Swapping residues in a nanobody against FliW

The target was flagellar assembly factor FliW from unclassified candidate division Zixibacteria.

Target sequence: MPVVKTSRFGEVQYEESDVITFVRAILGFDDLCKYFIISRPESEPFKWLQSIDDPSVCFVIIDPMLVVNDYTVDISPYDIKQLQGSGNKDDYMVYTIVTVPKGKPEQMSINLQGPIIINIKKLKAIQVVVNDTKYDVRYSILANQQTV

Starting nanobody, numbered sequentially along the chain: QVQLVESGGGSVQAGGSLRLSCAASGTLGIGWLIGWFRQAPGKEREGVAALLTFRGRTYYADSVKGRFTVSLDNAKNTVYLQMNSLKPEDTALYYCAAVVIPYGPWDDPEEYDYWGQGTQVTVSA

Structure prediction before any mutation:
Amino acid sequence: MPVVKTSRFGEVQYEESDVITFVRAILGFDDLCKYFIISRPESEPFKWLQSIDDPSVCFVIIDPMLVVNDYTVDISPYDIKQLQGSGNKDDYMVYTIVTVPKGKPEQMSINLQGPIIINIKKLKAIQVVVNDTKYDVRYSILANQQTV
Amino acid sequence: QVQLVESGGGSVQAGGSLRLSCAASGTLGIGWLIGWFRQAPGKEREGVAALLTFRGRTYYADSVKGRFTVSLDNAKNTVYLQMNSLKPEDTALYYCAAVVIPYGPWDDPEEYDYWGQGTQVTVSA
Repeated sequence: MPVVKTSRFGEVQYEESDVITFVRAILGFDDLCKYFIISRPESEPFKWLQSIDDPSVCFVIIDPMLVVNDYTVDISPYDIKQLQGSGNKDDYMVYTIVTVPKGKPEQMSINLQGPIIINIKKLKAIQVVVNDTKYDVRYSILANQQTV
Repeated sequence: QVQLVESGGGSVQAGGSLRLSCAASGTLGIGWLIGWFRQAPGKEREGVAALLTFRGRTYYADSVKGRFTVSLDNAKNTVYLQMNSLKPEDTALYYCAAVVIPYGPWDDPEEYDYWGQGTQVTVSA
């Protein structure tokens, strides 16, 4: 059973069948392609995208639909080809990276212009760059969830 | 900055009930974990109950399960701890604590970033 020595979770075992391969890397992390997702009940709905290639790198991610109800990402034919996928939306999962400023959780935000798309059958992933002016690079989670 | 203010403590006879409140001055958004801790004299602070704001998942220490209930009033930004069937061993200073995106378990006080000042609960035999 493979193990990664993470800085925050200690040694974490993962199944090779759960490994997600980024065929288009996360911006700024071009050398990192293999990840797995850590889910903890106490941290829901957030998840951890843990790098296997560099165990010191771990992203906090969330389904953007939980923050923006009608959030959509068009998956181009080029994206589908890279993901080895189909045109069926049910084959994909969408996440966005969360930024939590140190000591200022009220300023927590997600980048709606940089979603991560995962083919859940092939476990291939890309980060898409969306230059739609209606989507913020720093979309505040708390400003849109003032009662909960 | 989230500020937490506990209230509802007091004295009660064994078998009685109390309801503690933890009012948050800032917005508690998605993914906050709100914990109740207690510390009796001469003992370490221990986790009692916790509530995750996402879908209201709850956690309880074995010593209080079935007697205590944690809940959230979204409109008031307030978490409650309903304490029923109180025992003298429940006597302690009770604290409310909060964190977003914890790395560790709900009952580890080191996981929490924000703390209230505490409210005393005294249960007489």

Every structure here was predicted, and every verdict on binding was computed from those structures rather than measured.

1. The call for T27N/I30N/G104T was a large drop in predicted binding against the starting design, which remained the parent. In CDR1, T27 had grazed the target's L142 and Q145, and I30 had rested on its P45. In CDR3, the backbone of G104 had hydrogen-bonded to the target's R40. The candidate could not be docked reliably. Putting a polar amide against proline or crowding the glycine site might each have hurt.

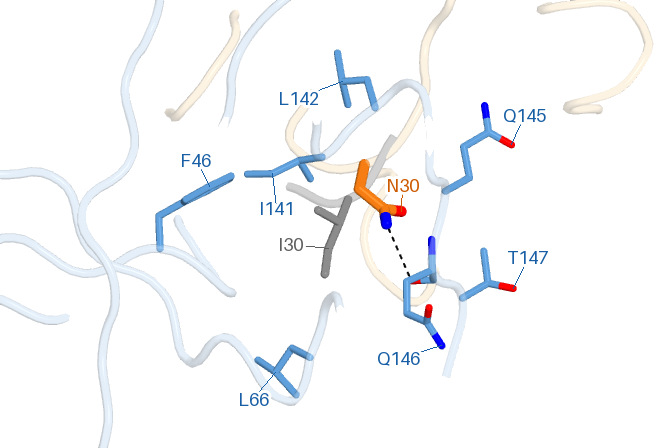
I30N near the target's F46, L66 and L142, with the old side chain gray, the new one orange and target residues blue. In every panel, a dashed line is a polar contact in that particular model; the text follows the consensus of the predictions, so the two can differ.

2. With I101M/Y103E/G104R, predicted binding weakened. These CDR3 swaps altered a hydrophobic core: I101 had nestled against the target's F46, W48 and V60, while Y103 had touched its R8, F9 and W48 and hydrogen-bonded to R8 and R40. No dependable complex emerged. Glutamate may have suited the aromatic surroundings poorly, and the new arginine replaced a glycine bonded to the target's like-charged R40.

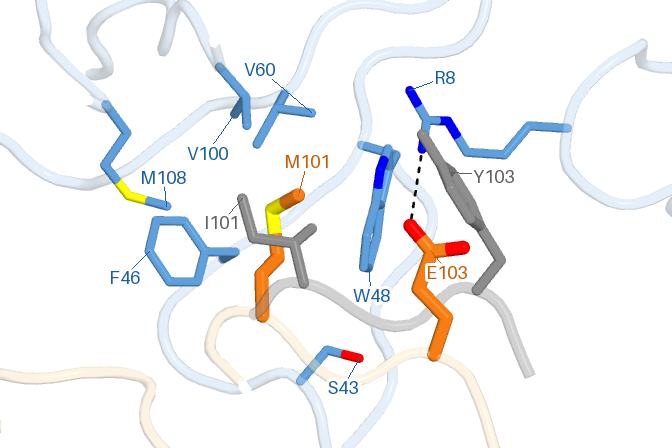
I101M and Y103E with the target's R8, F46, W48 and V60.

3. The modelled interface after L28S/P102R was plausibly less stable than the parent's. L28 in CDR1 had only brushed the target's Q145, but P102 in CDR3 had lain against its E42 and S43, with a backbone hydrogen bond to S43. The candidate's placement was uncertain. Although arginine could pair with glutamate, losing proline may have loosened the loop.

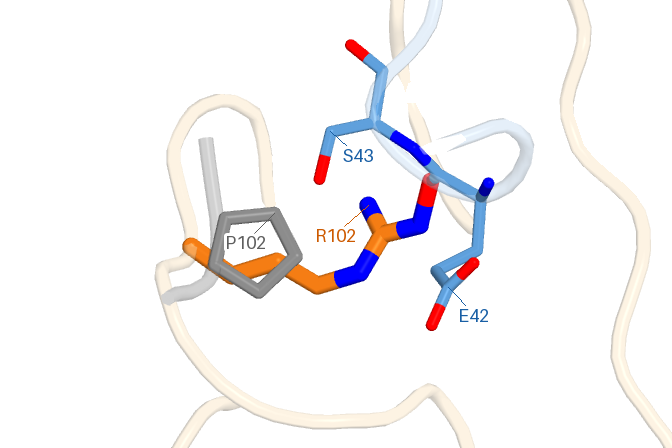
P102R beside the target's E42 and S43.

4. For T27S/G31M/I101V, the predicted consequence for complex formation was a large loss. T27 had made only glancing contact, and G31 in CDR1 had skimmed the target's E44, P45 and F46. With no trustworthy pose, the cause stayed open. Methionine may have lacked room at the glycine site, or valine may have underfilled the hydrophobic patch that I101 had occupied.

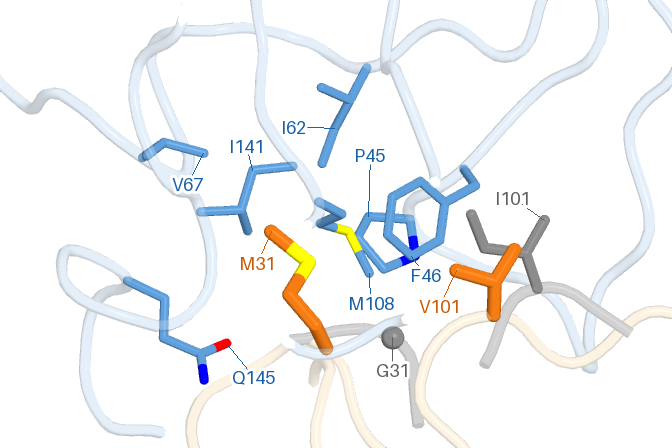
G31M and I101V with the target's P45, F46, I62 and M108.

5. I30L/G31P/L33M yielded a binder predicted to grip the target far less firmly than the parent. These CDR1 positions had lain along the target's loop from E42 to F46, with I30 on P45 and L33 on E42. Again the binding mode was unresolved. The outer swaps preserved hydrophobicity, whereas proline restricts a backbone that glycine leaves flexible, making G31P a reasonable but unproven suspect.

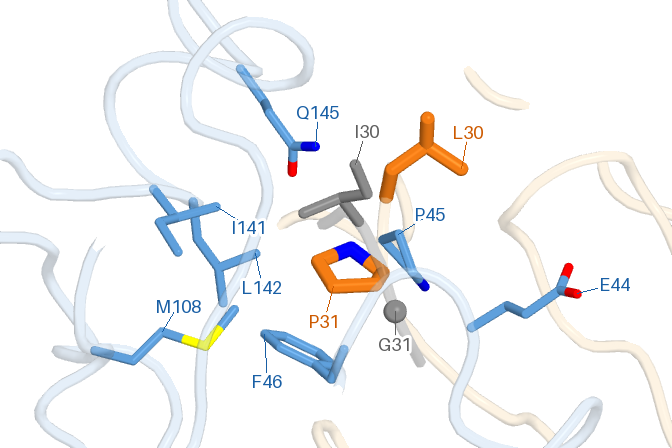
I30L and G31P near the target's E44, P45 and F46.

6. The call for F54Y/Y114F was that predicted binding went up, and this candidate became the parent. In CDR2, Y54 lay against the target's E44, P45 and L66, as phenylalanine had. In CDR3, F114 kept tyrosine's contact with the target's P105. One ring gained a hydroxyl and the other lost one, but the unchanged contacts did not explain the gain.

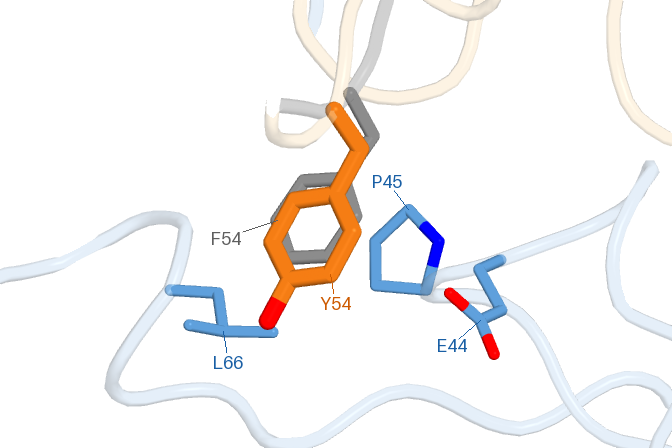
F54Y with the target's E44, P45 and L66.

7. With T27N/W32V, predicted binding weakened, and the parent stayed. N27 traded threonine's contact with the target's Q146 for a hydrogen bond to the backbone of its Q145. W32 in CDR1 had reached the target's L142, whereas valine found no lasting partner. Elsewhere, the binder's R57 lost its salt bridge to E44 and its L33 left E42. New hydrophobic contacts, including the binder's I30 with L66, apparently did not compensate.

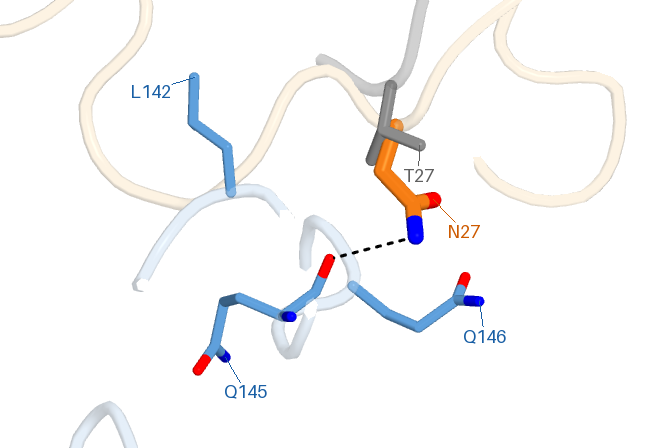
T27N near the target's L142, Q145 and Q146.

8. The modelled interface after L33V/I101A/Y103S was plausibly much less stable. All three side chains shrank: L33 had met the target's E42, I101 its F46, W48 and V60, and Y103 its R8, F9 and W48. No convincing complex formed in the prediction. Removing so much nonpolar bulk from CDR3 probably left the target's hydrophobic patch uncovered.

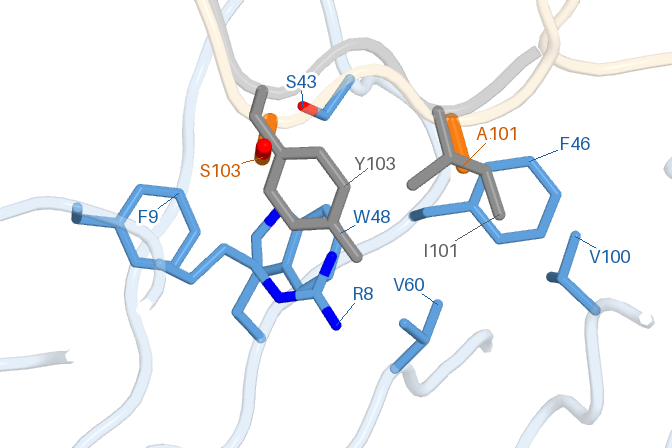
Y103S and I101A with the target's R8, F9, F46, W48 and V60.

9. For Y59F, the predicted consequence for complex formation was a gain, and the swap was carried forward. Y59 in CDR2 had touched the target's E42, while phenylalanine touched both P41 and E42. Because this swap came alone, the gain belonged to it. Without the hydroxyl, the ring may have settled more comfortably against the nonpolar proline.

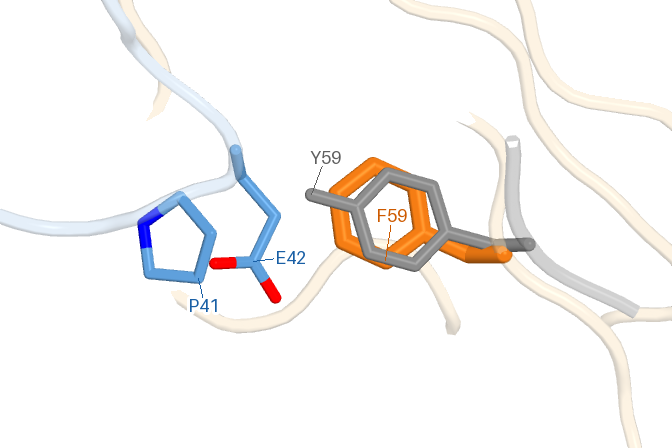
Y59F beside the target's P41 and E42.

10. L52N/F59Y yielded a binder predicted to grip about as firmly as the parent, which was kept. In CDR2, L52 had leaned on the target's E42 and E44, and asparagine instead hydrogen-bonded to their backbone. Y59 kept the ring contacts with the target's P41 and E42 and added bonds to their backbone. Extra hydrogen bonds brought no net benefit, perhaps because polar groups must shed water to form them.

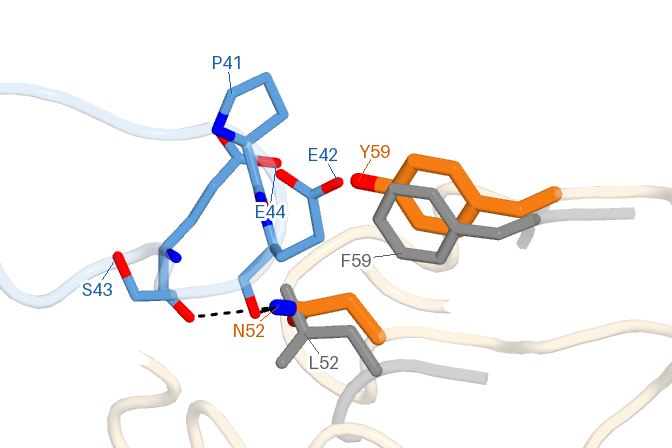
L52N and F59Y along the target's P41, E42, S43 and E44.

11. The call for Y54F/R57K was that predicted binding stayed roughly flat, so neither swap was kept. F54 retained the target's E44 and P45 and added L66. Also in CDR2, lysine preserved R57's salt bridge to the target's E44 but lost its contact with P41. Both swaps conserved the main chemistry, and their small differences may have cancelled.

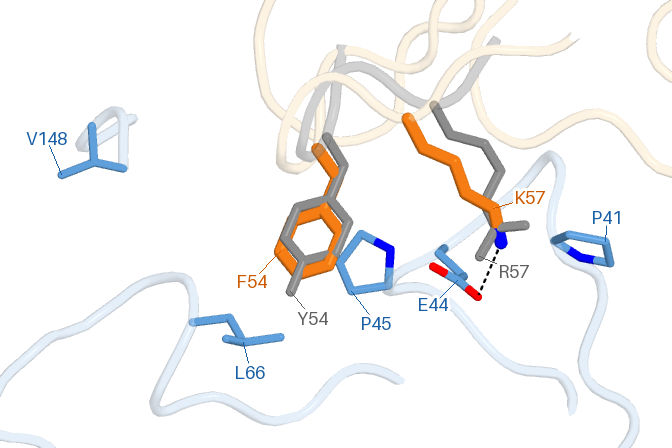
Y54F and R57K with the target's P41, E44, P45 and L66.

12. With I30V/L52R/F114Y, predicted binding improved, giving a new parent. V30 kept the target's P45 and F46 and, though smaller, also met I62. R52 retained leucine's contacts with the target's E42 and E44, added S43, and hydrogen-bonded to the backbone of both glutamates. Y114 stayed on the target's P105, which the binder's W32 and V100 left. Arginine plausibly suited the acidic loop by combining a long contact surface with hydrogen-bond donors, though no swap was isolated.

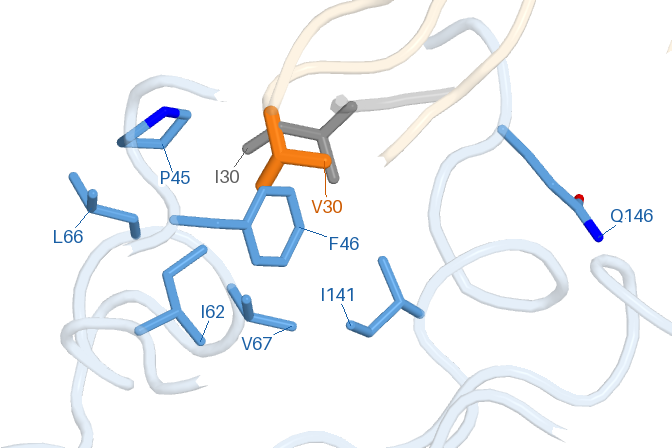
I30V with the target's P45, F46, I62 and L66.

13. The modelled interface after L28F/R52I was plausibly much less stable, and both swaps were dropped. L28 had rested on the target's L142 and Q145, but phenylalanine merely grazed Q145. Isoleucine could not make R52's side-chain hydrogen bonds and touched only the target's E42. The binder's V30 also left I62, and its I101 left M108, suggesting that the disturbance spread across the interface.

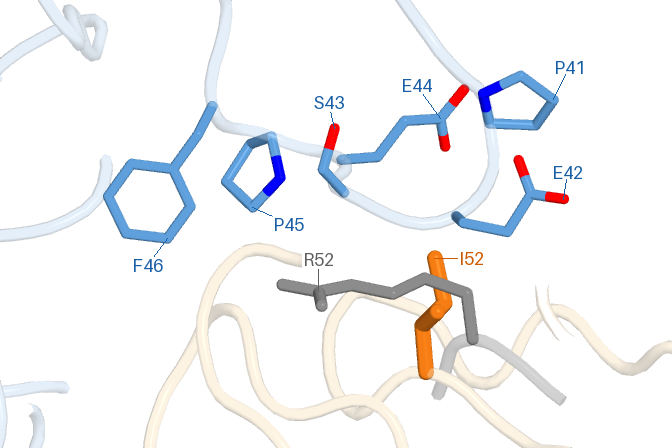
R52I along the target's loop from P41 to F46.

14. For Y54F/F59Y, the predicted consequence for complex formation was a large loss. F54 again added the target's L66, while Y59 hydrogen-bonded to the backbone of its E42 but gave up P41. The binder's Y103 traded V60 for F9, and its L28 left Q145. Each swap had appeared in a neutral candidate earlier, so the cost probably depended on their pairing or on the changed parent. The contacts did not account for its size.

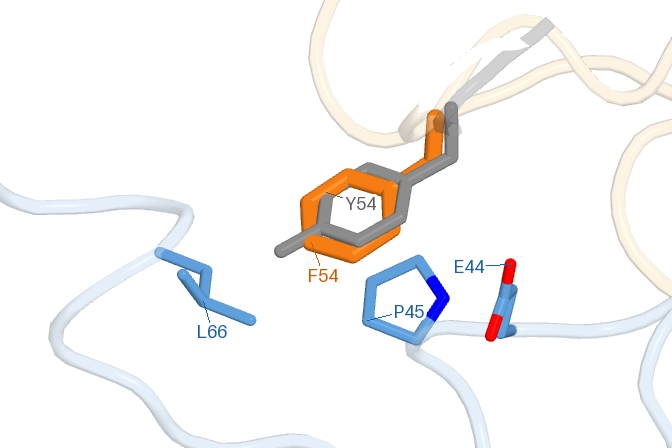
Y54F with the target's E44, P45 and L66.

15. L28V/F59Y/D107Y yielded a binder predicted to grip less firmly than the parent. The shorter V28 held the target's L142 but not Q145, and Y59 again exchanged the target's P41 for a bond to the E42 backbone. CDR3 position 107 had no persistent partner as either residue. The binder's R52 also stopped lying against E44, and its I101 left M108, so thinner packing was a plausible cause.

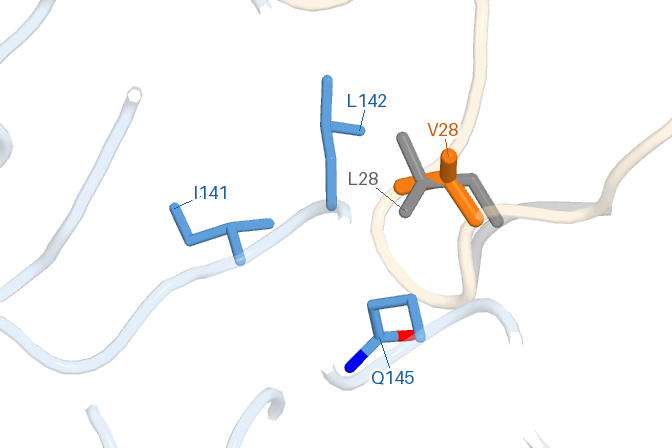
L28V near the target's I141, L142 and Q145.

16. The call for the binder's P105R was that predicted binding was about unchanged, and the parent stayed. Proline and arginine at this CDR3 position both only brushed the target's R40 and E42. A nearby glutamate did not guarantee a salt bridge, and the site seemed too peripheral for the new charge to matter.

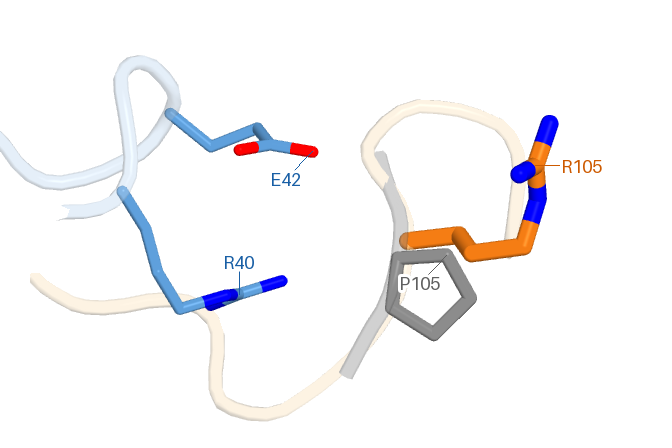
The binder's P105R near the target's R40 and E42.

17. With I101L, predicted binding weakened, so isoleucine stayed. Leucine touched the same target residues, F46, W48, V60 and M108, but the binder's neighbouring Y103 lost V60. The two side chains are equal in size and branch at different carbons, so this lone swap suggested that the patch was sensitive to shape as well as hydrophobicity.

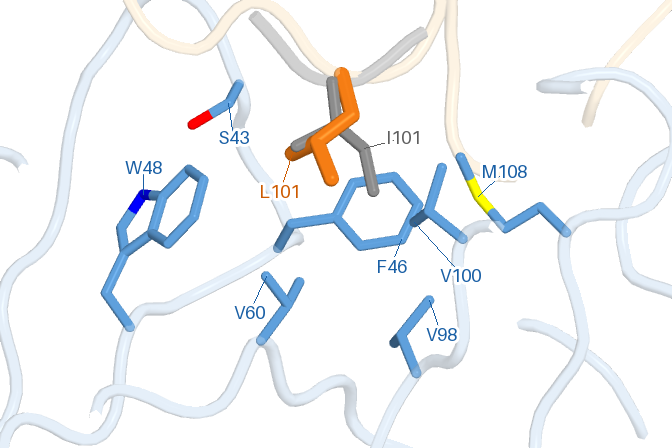
I101L among the target's F46, W48, V60 and M108.

18. The modelled interface after R55G/Y103F was plausibly more stable, and both swaps were kept. R55 in CDR2 had scarcely reached the target's E44, and glycine had no regular contact. F103 retained the target's R8, W48 and V60 and added its V100. The binder's Q1, T27 and V30 also gained backbone hydrogen bonds with the target's Q146, T147 and Q145, respectively. Losing the hydroxyl may have suited the nonpolar patch, and glycine may have relaxed CDR2, but their contributions were not separated.

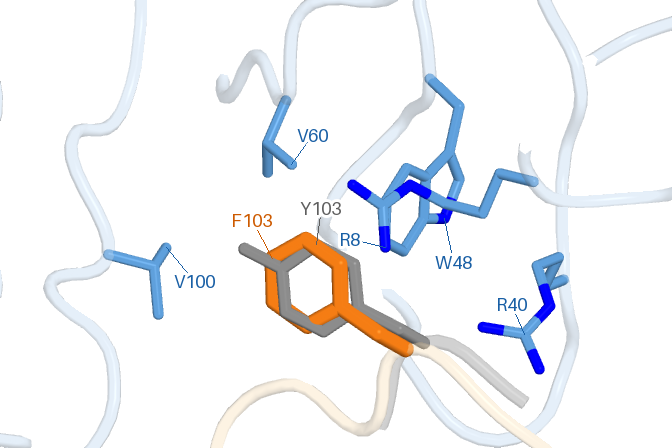
Y103F with the target's R8, W48, V60 and V100.

That candidate was the best overall. It carried I30V/L52R/F54Y/R55G/Y59F/Y103F, had a confidently modelled interface, and was predicted to bind far better than the starting design.

Final nanobody: QVQLVESGGGSVQAGGSLRLSCAASGTLGVGWLIGWFRQAPGKEREGVAALRTYGGRTFYADSVKGRFTVSLDNAKNTVYLQMNSLKPEDTALYYCAAVVIPFGPWDDPEEYDYWGQGTQVTVSA

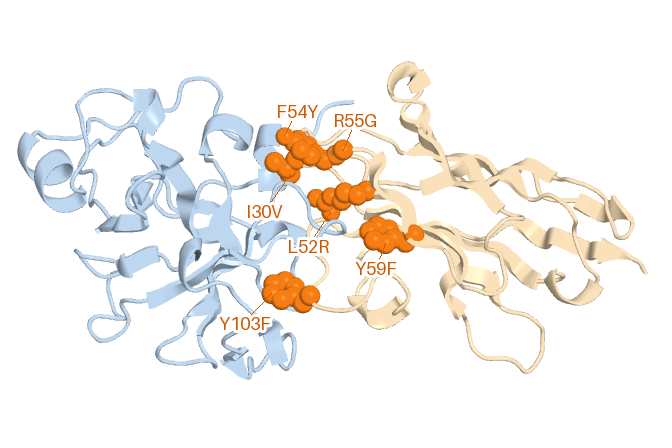
The whole final complex, with the target pale blue, the binder pale orange and the side chains that differ from the start as orange spheres.

The predictions favored a binder that filled the target's hydrophobic patch around F46, W48, V60 and M108 from CDR3, with isoleucine at 101 and an aromatic ring at 103, phenylalanine in the best design. Along the target's acidic loop from P41 to P45, they favored arginine at binder position 52 to bond with the backbone, tyrosine at 54, and phenylalanine at 59 against P41. In CDR1, they favored valine at 30 against the target's P45, F46 and I62, with L28 and W32 covering its L142. The firmest evidence concerned positions 59 and 101, where swaps were tested alone.

The predictions argued against reshaping or shrinking I101, putting small or charged residues at 103, and expecting extra hydrogen bonds or peripheral charges to help by themselves. Every candidate that replaced the binder's G31, P102 or G104 was also predicted to bind less well, though always with other swaps present, so those loop-shaping residues appeared safest left alone.